Client: Which surface of the target does this nanobody cover?

Consultant: In the models, a face of the Staphylococcus DUF7166 domain-containing protein where a helix lies beside a pair of strands. Both the complexes and the binding outcomes drawn from them are computed, not measured.

Client: The target sequence is: MEQEQKDVIQDIYTTLGTTVGDKATEYEHHFKEGHNEWTETVDREQNLQAIIEWAIQQIENNFDGVK

The starting nanobody is: EVQLVESGGGVVQPGRSLRLSCAASGFTFSYYTMHWVRQAPGKGLEWIGNIYFNGNANYNPSLKSLVTISRDDSTNTLYLQMNSLRAEDTAIYYCARRYIDEGFNILDYWGKGTLVTVSS

In silico complex, binder last:
Amino acid sequence: MEQEQKDVIQDIYTTLGTTVGDKATEYEHHFKEGHNEWTETVDREQNLQAIIEWAIQQIENNFDGVK
Amino acid sequence: EVQLVESGGGVVQPGRSLRLSCAASGFTFSYYTMHWVRQAPGKGLEWIGNIYFNGNANYNPSLKSLVTISRDDSTNTLYLQMNSLRAEDTAIYYCARRYIDEGFNILDYWGKGTLVTVSS
């Protein structure tokens, strides 16, 4: 396995592990649209959704044949 | 390649309802949060709302009573139901896909839009 792929797996593992123990109910998410950047407070469901989507995107972007 | 194609726009009378569709292809639609955004003539973009892959939707508070977002993962289609249409709802309506890029939530792919004109 390439080092870059190992780093991606480690990032996913660490993020999911942190998420398992997280009990917060409000999270700050960063948004970007064109040249504008802002933050919004999101609830736990929105945060979990984003983490799952992020993990899927990491797998899709760094490992061939996953779909 | 990722493609999003809106349809269902047209000319409608005030007070009527309209349902827009967004056909998605080139990605696993069921894994993504999807958004609706509109742009009235000469105005900036206005966020309408989104829908998570579990089917829960969030709305712009100013539009919440007028719109409903739904999705059908078996047909890769996103929907926008609009009720009690007004002249100010005249706009190009876009669907867009959420992507998380290095810690930022962005809309990375957009459809070409479908025009809705509300006029008597």
């Amino acid at each position: 396995m390439e080092q870059e792929q190992k780093d991606v797996i480690q990032d996913i593992y660490t993020t999911l592990g942190t998420t398992v123990g997280d009990k917060a109910t409000e999270y700050e998410h960063h948004f970007k649209e064109g040249h504008n950047e802002w933050t919004e407070t999101v609830d736990r469901e929105q945060n979990l959704q984003a983490i799952i989507e992020w993990a899927i995107q990491q797998i899709e972007n760094n490992f061939d044949g996953v779909k | 390649e990722v493609q999003l194609v809106e349809s269902g726009g047209g000319v409608v009378q005030p007070g009527r309802s309209l349902r827009l569709s967004c056909a998605a292809s080139g990605f696993t639609f069921s894994y993504y949060t999807m958004h609706w955004v509109r742009q009235a003539p000469g105005k900036g973009l206005e966020w309408i709302g989104n829908i998570y892959f579990n089917g829960n939707a969030n709305y712009n508070p100013s539009l919440k009573s007028l719109v409903t977002i739904s999705r059908d993962d078996s047909t890769n289609t996103l929907y926008l139901q609009m009720n009690s249409l007004r002249a100010e709802d005249t706009a190009i309506y876009y669907c867009a896909r959420r992507y998380i890029d290095e810690g930022f939530n962005i809309l990375d792919y957009w459809g070409k839009g479908t025009l809705v004109t509300v006029s008597s």

Numbering runs sequentially along each chain, with no antibody scheme, and all mutations are in the binder. Is the F53Y, Y99D, N105E mutant predicted to be a stronger binder, a weaker one, or no different?

Consultant: A weaker one. It adds a hydroxyl in the CDR2 loop and two acidic side chains in CDR3. Neither it nor the starting design settles convincingly on the target, so contacts cannot explain the result. The starting design remains the current lead, meaning the best so far and the base for the next mutant.

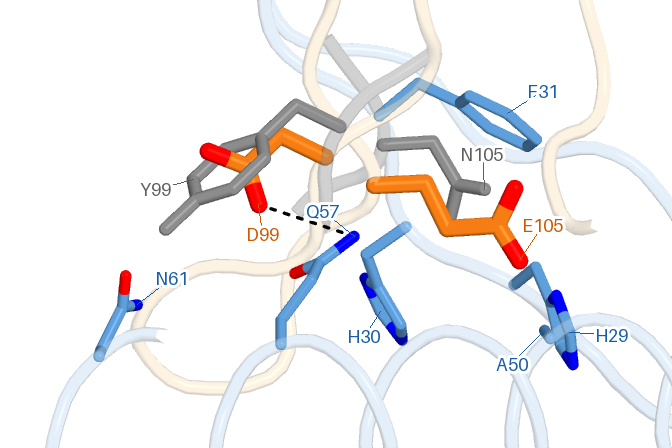
N105E and Y99D, with old side chains in gray, new ones in orange, and target residues including His29, Phe31 and Gln57 in blue. The close-ups each come from a single predicted structure, whose polar contacts are dashed; the text follows the consensus of the predictions, so the two can differ.

Client: What do Y32N, T33Y and L107V together do to affinity?

Consultant: They are predicted to reduce it. In effect, a tyrosine moves one place along CDR1 and a hydrophobic side chain in CDR3 gets shorter. The placement is still too uncertain to suggest a cause, and none is kept.

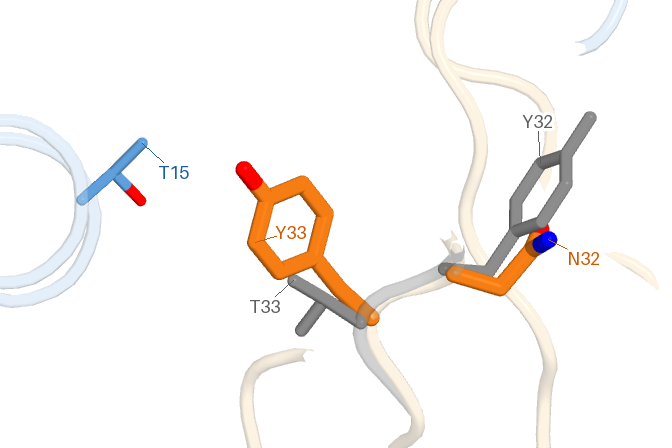
Y32N and T33Y near target Thr15, with the old binder laid onto the new pose.

Client: Does binding get worse or better with Y32R?

Consultant: Better, the prediction says. The binder previously had no well-defined position; now it has one, with Arg32 in CDR1 forming a salt bridge to Glu53 on the target helix. A long, positive side chain can pair with that carboxylate as tyrosine cannot, which plausibly helps locate the loop. This becomes the current lead.

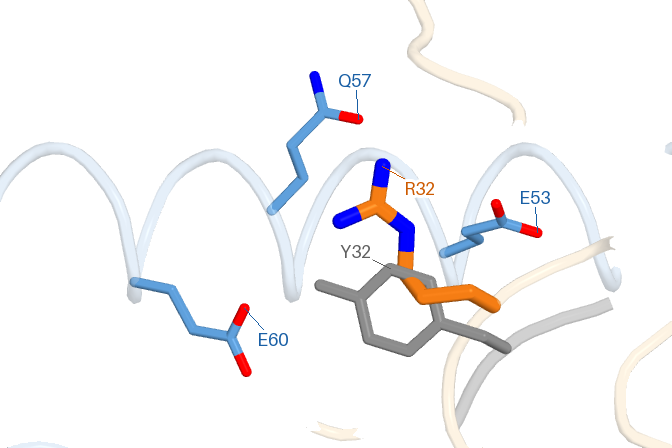
Y32R with target Glu53, Gln57 and Glu60.

Client: If N105H were made, would binding suffer?

Consultant: No, it is expected to hold steady. Binder Asn105 in CDR3 makes backbone-to-backbone hydrogen bonds with target His30 and Lys32 and rests against target Phe31. Histidine preserves these, trading a further bond to the His30 backbone for packing against target His29. Backbone pairing needs no particular side chain, which may explain the tolerance. The current lead keeps asparagine.

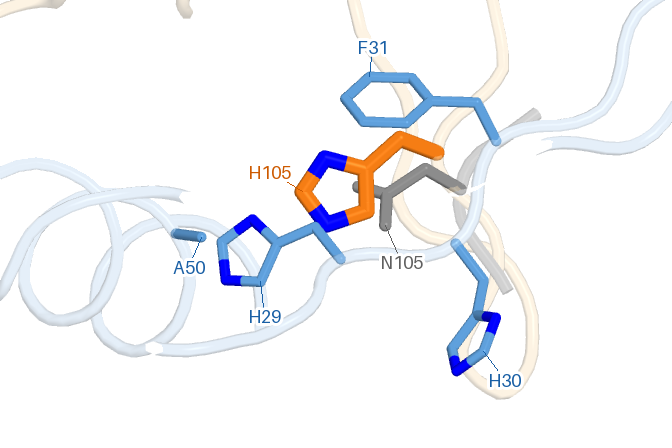
N105H with target His29, His30, Phe31 and Ala50.

Client: Is the combination Y31W, F53I and N54G neutral for binding?

Consultant: Yes, neutral in the prediction. Binder Trp31 lies against target Ile56 as the tyrosine does. Binder Ile53 replaces packing against target Gln49 and Ile52 with a backbone hydrogen bond to Gln49, while glycine at 54 gives up the asparagine's bonds to target Glu45 and Gln49. Even the binder's Arg32 salt bridge disappears. The contacts do not explain why these losses cost so little. The current lead is unchanged.

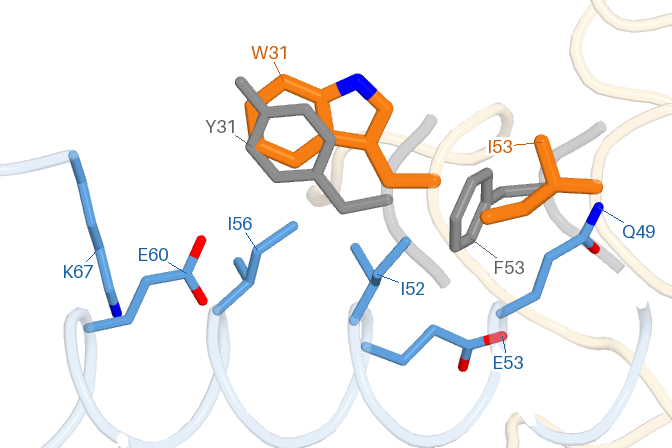
Y31W and F53I with target residues including Gln49, Ile52, Glu53 and Ile56.

Client: Relative to the current lead, would N56S be expected to raise or lower binding?

Consultant: Raise it, and by a lot. Binder Asn56 in CDR2 hydrogen-bonds to target Glu45, whereas serine bonds to target Gln46. Nearby, binder Tyr52 gains hydrogen bonds to target His29 and Glu40, and binder Asn58 comes against Glu40, though binder Ile106 leaves target Lys32. The shorter polar side chain may let CDR2 sit better across helix and strands. N56S joins Y32R in the current lead.

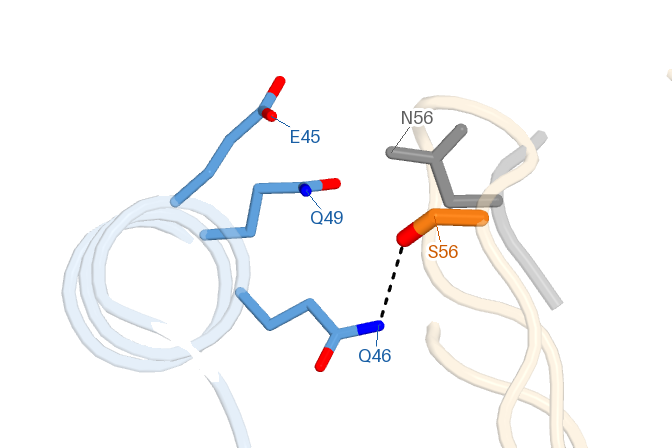
N56S with target Glu45, Gln46 and Gln49.

Client: Where does Y99Q fall: stronger binder, weaker binder, or no change?

Consultant: Weaker binder, as modelled. Binder Tyr99 in CDR3 leans on target Gln57 and hydrogen-bonds to target Asn61. Glutamine keeps only the Gln57 contact, and neighbouring binder Ile100 loses its packing against target Glu53. The rigid ring probably holds a polar group out where a shorter, more flexible amide does not reach. Tyrosine stays.

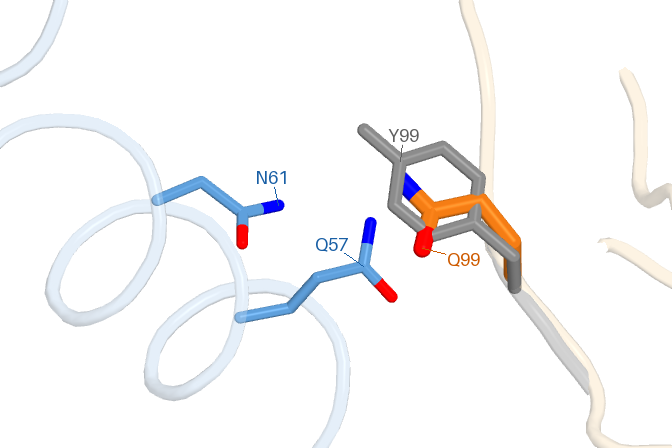
Y99Q with target Gln57 and Asn61.

Client: What does Y52A do to affinity for the target?

Consultant: It reduces the predicted affinity. Binder Tyr52 spans strands and helix, hydrogen-bonding to target His29 and Glu40 and packing against Glu40, Gln46 and Gln49. Alanine only grazes Gln49. Binder Asn50 and Asn54 also lose hydrogen bonding, and new packing in CDR3 apparently fails to make up for the missing ring. The mutation is dropped.

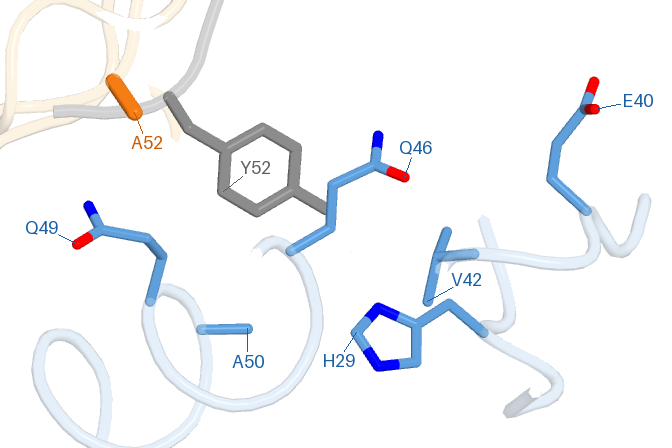
Y52A with target residues including His29, Glu40, Gln46 and Gln49.

Client: Is binding worse or better with R32T, R98E and F104Y?

Consultant: Far worse, by the prediction. In the current lead, binder Arg32 and Arg98 both form salt bridges with target Glu53, and binder Phe104 touches target His30. The mutant cannot be placed reliably at all. Removing both positive charges and putting a negative one near Glu53 is a likely cause, though the three mutations cannot be separated. None carries forward.

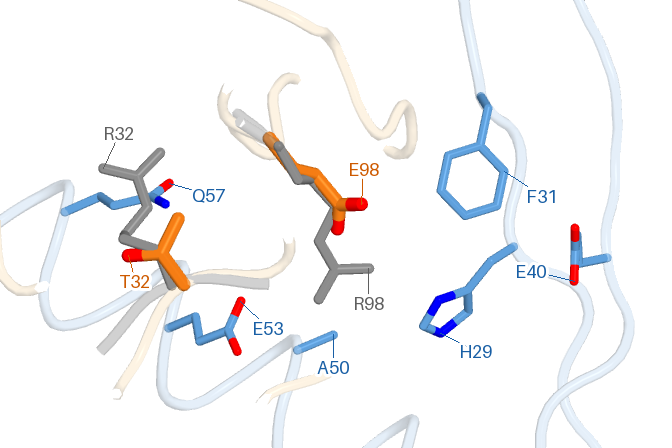
R98E and R32T with target residues including Phe31, Glu40 and Glu53.

Client: Would binding suffer with F53L, S56N and R98E?

Consultant: Yes, it is predicted to suffer badly. Again no dependable complex emerges. The mutations alter binder Phe53, which covers target Gln49 and Ile52, undo the serine that bonds to target Gln46, and reverse the charge at binder position 98. Repulsion from target Glu53 would fit both mutants containing R98E, but losing Ser56 probably costs something too. The current lead stands.

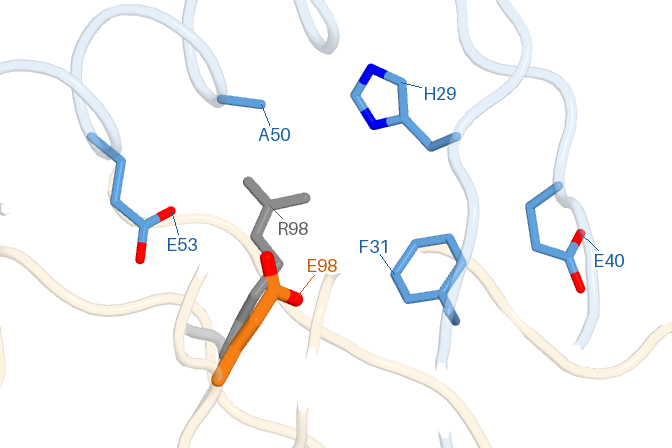
R98E with target His29, Phe31, Glu40, Ala50 and Glu53.

Client: Is N105Q a neutral change as far as binding goes?

Consultant: Yes, it is computed to be neutral. Glutamine retains asparagine's backbone pairing with target His30 and Lys32 and its contact with target Phe31. It also packs against and hydrogen-bonds to target His29, but binder Tyr52 loses its own bond to that histidine. This looks like an exchange of partners with no net gain, and it is not adopted.

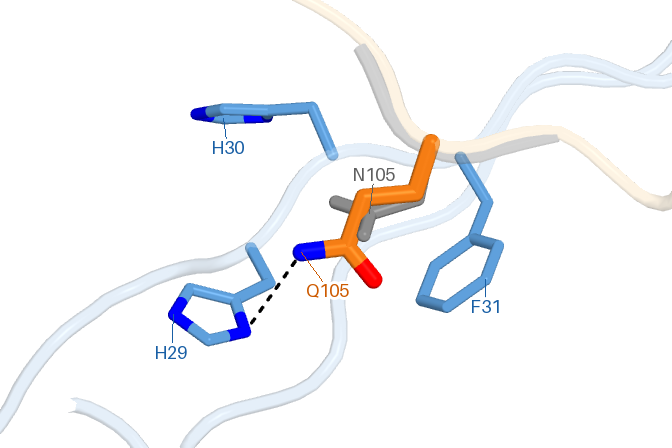
N105Q with target His29, His30 and Phe31.

Client: Would Y31F, R98Q and N105Y be expected to raise or lower binding against the current lead?

Consultant: Lower it, sharply. Binder Phe31 still meets target Ile56, and binder Tyr105 keeps the backbone pairing while adding contacts with target His29 and Ala50. Binder Gln98 stays against target Phe31 but lacks the salt bridge to target Glu53. Meanwhile, binder Ile100 comes away from target Ala50 and Glu53, and binder Tyr52 loses its bond to target His29. The lost charge, crowding by the new tyrosine, or both could be responsible. All three are discarded.

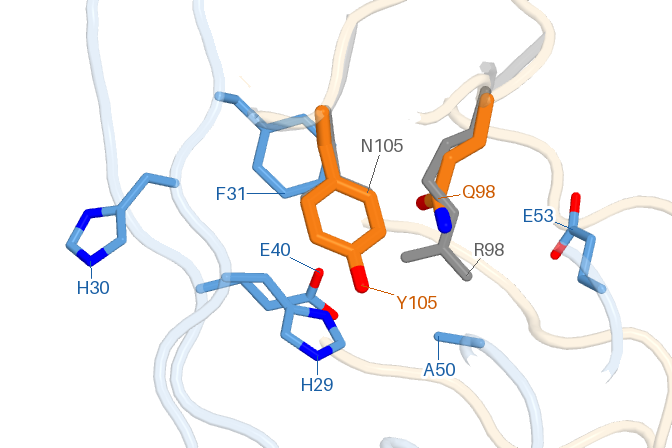
N105Y and R98Q with target residues including His29, Phe31, Ala50 and Glu53.

Client: How would you class F53L, R98G and N105H: stronger, weaker, or no change?

Consultant: Stronger, in the prediction. At binder position 53, packing shifts from target Gln49 and Ile52 to target Glu53. Binder Gly98 gives up the salt bridge and scarcely reaches Glu53, while binder His105 keeps the backbone pairing and bonds to target His29. Elsewhere, the binder's framework Trp47 gains packing against target Phe31 and Glu40, and binder Phe104 also meets Phe31, although binder Asn50 and Tyr52 lose hydrogen bonds.

Removing the bulky arginine may let those aromatic rings settle against the strands, but no single mutation can take the credit. The salt bridge from position 98 is evidently dispensable in this setting. All three enter the current lead.

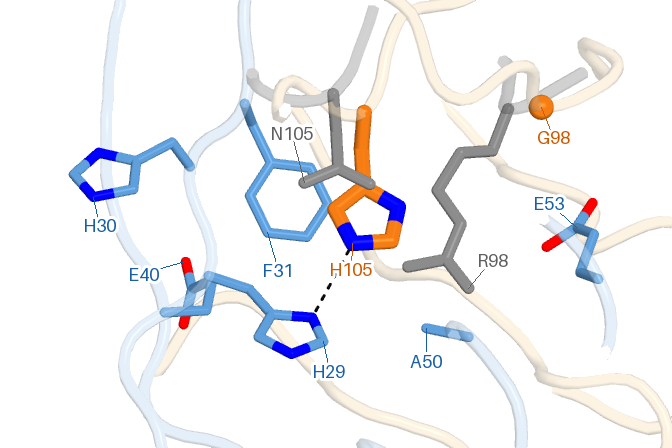
N105H and R98G with target residues including His29, Phe31, Glu40 and Glu53.

Client: What happens to affinity with Y31F, R32Y and L53Y?

Consultant: The modelled affinity falls steeply. Binder Phe31 maintains the contact with target Ile56. Binder Tyr32 hydrogen-bonds to target Glu60 in place of the salt bridge to target Glu53, and binder Tyr53 lies against target Gln49 instead of Glu53. Losing the arginine is a reasonable suspect, given the earlier gain from Y32R alone, but this mutant does not isolate it. The current lead is retained.

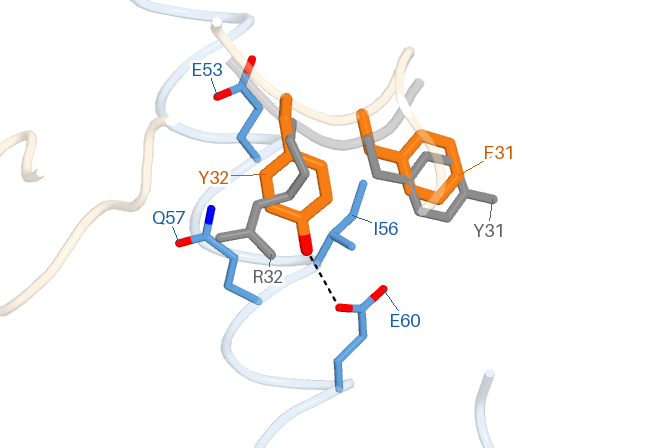
Y31F and R32Y with target Glu53, Ile56, Gln57 and Glu60.

Client: Does the reversal H105N make binding worse or better?

Consultant: Most likely neither, going by the model. Asparagine gives up the contacts with target His29, regains its bond to the backbone of target His30, and preserves the backbone pairing. Binder Ile100 and Phe104 lose some packing without an evident penalty. This suggests that the gain from F53L, R98G and N105H owes more to one or both of the first two. Histidine remains in the current lead.

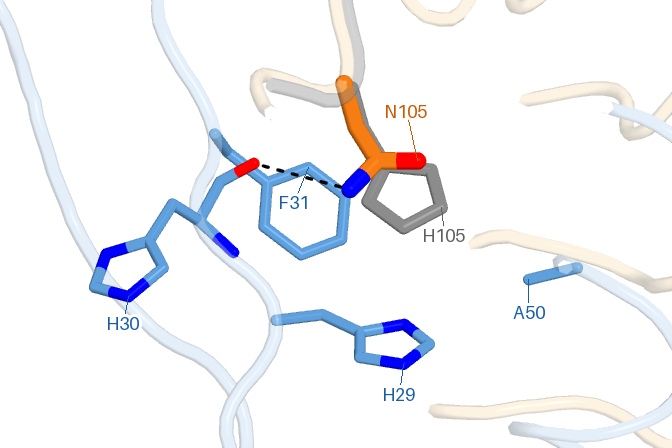
H105N with target His29, His30, Phe31 and Ala50.

Client: If Y52Q were made, would binding suffer?

Consultant: Yes, predicted binding would suffer. In the current lead, binder Tyr52 packs against target Gln46 and Gln49. Glutamine touches both and even hydrogen-bonds to the Gln46 backbone. However, binder Trp47 and Phe104 lose contact with target Phe31, and Phe104 also leaves target Glu37. The ring seems to support packing beyond its immediate neighbours, so tyrosine is kept.

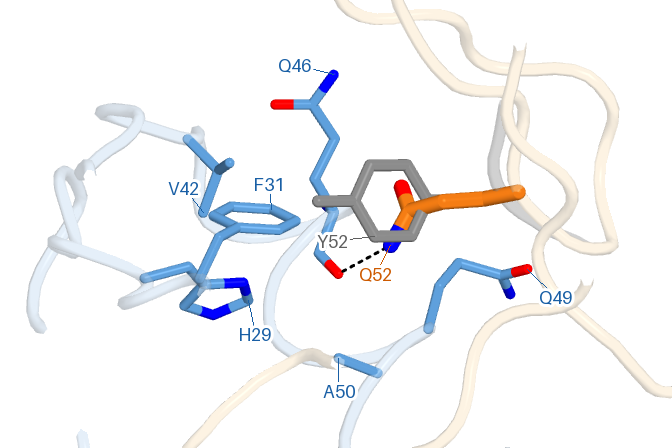
Y52Q with target residues including Phe31, Val42, Gln46 and Gln49.

Client: Is Y52D neutral for binding?

Consultant: No, it is predicted to be highly detrimental. Aspartate retains the tyrosine's contact with target Gln49 but not with target Gln46. Binder Asn54 loses its backbone bond to Gln49, binder Ser56 its bond to Gln46, and binder Trp47 its packing against target Phe31. A short, charged side chain probably fills this space poorly and is costly to bury on an already acidic surface. It is not carried forward.

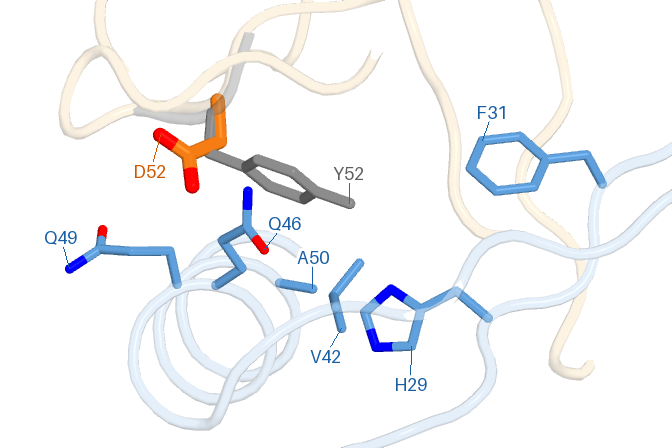
Y52D with target residues including His29, Phe31, Gln46 and Gln49.

Client: Compared with the current lead, should R32S, S56G and Y99L raise or lower binding?

Consultant: They are expected to lower it greatly. They remove the side chains that supply the salt bridge to target Glu53 and hydrogen bonds to target Gln46 and Asn61, and the mutant has no trustworthy placement. Weakening all three loops' hold on the helix at once may be too much, though each mutation's share is unknown. The current lead stays as it is.

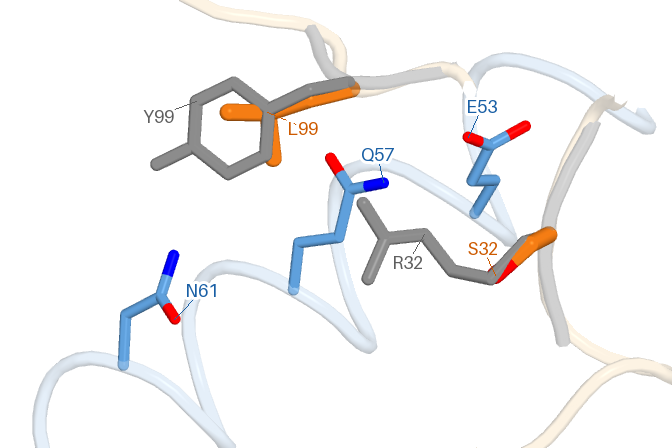
Y99L and R32S with target Glu53, Gln57 and Asn61.

Client: Does I106W give a stronger binder, a weaker binder, or no change?

Consultant: No change is predicted. Binder Ile106 in CDR3 rests against target Lys32, and tryptophan does the same, while binder Phe104 loses contact with target Phe31. The larger side chain finds no new partner, which may be why it adds nothing. Isoleucine stays.

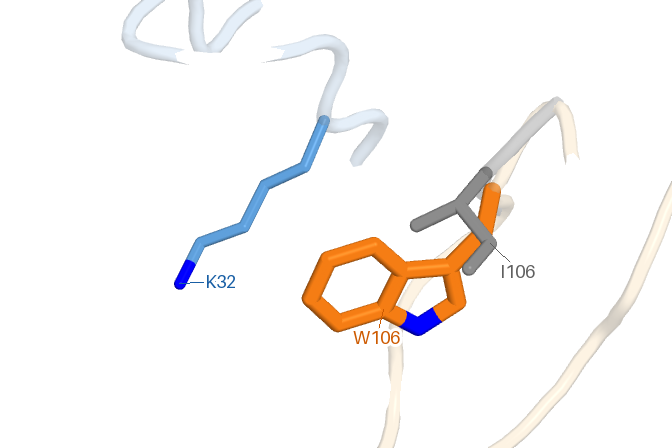
I106W with target Lys32.

Client: Which design comes out best overall?

Consultant: The one carrying Y32R, F53L, N56S, R98G and N105H. It is predicted to bind far better than the starting nanobody, and its interface is modelled with confidence. Its sequence is: EVQLVESGGGVVQPGRSLRLSCAASGFTFSYRTMHWVRQAPGKGLEWIGNIYLNGSANYNPSLKSLVTISRDDSTNTLYLQMNSLRAEDTAIYYCARGYIDEGFHILDYWGKGTLVTVSS

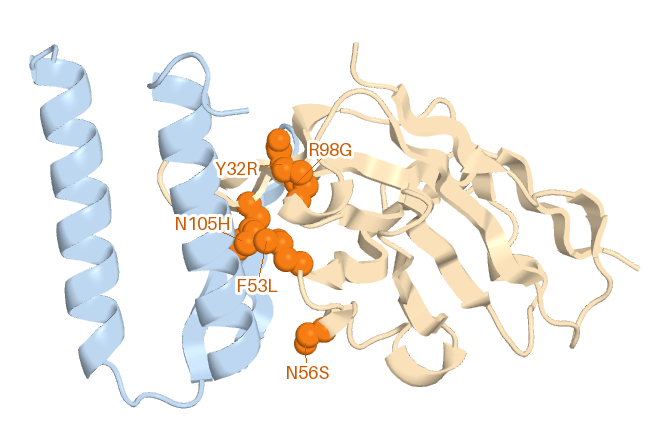
The whole final complex, with the target in pale blue, the binder in pale orange, and side chains that differ from the start as orange spheres.

Client: What does this target want from a binder?

Consultant: Along the helix, the predictions favor a positive side chain at binder position 32, where arginine pairs with target Glu53, supported by binder Thr33, Leu53 and Ile100. They favor tyrosine at 52 against target Gln46 and Gln49, a small polar serine at 56 bonding to Gln46, and tyrosine at 99 reaching target Gln57 and Asn61.

On the strands, they favor backbone pairing from binder position 105 to target His30 and Lys32, with the binder's aromatic Trp47 and Phe104 around target Phe31. Asparagine, histidine and glutamine serve about equally at 105, and extra bulk at 106 brings no benefit. Position 98 can be glycine, at least alongside leucine at 53.

The predictions argue against shrinking position 52 or making it acidic, and against exchanging the tyrosine at 52 or 99 for glutamine. They also disfavor giving up the arginine at 32 and, on the evidence of combined mutations only, placing a negative charge at 98 near target Glu53.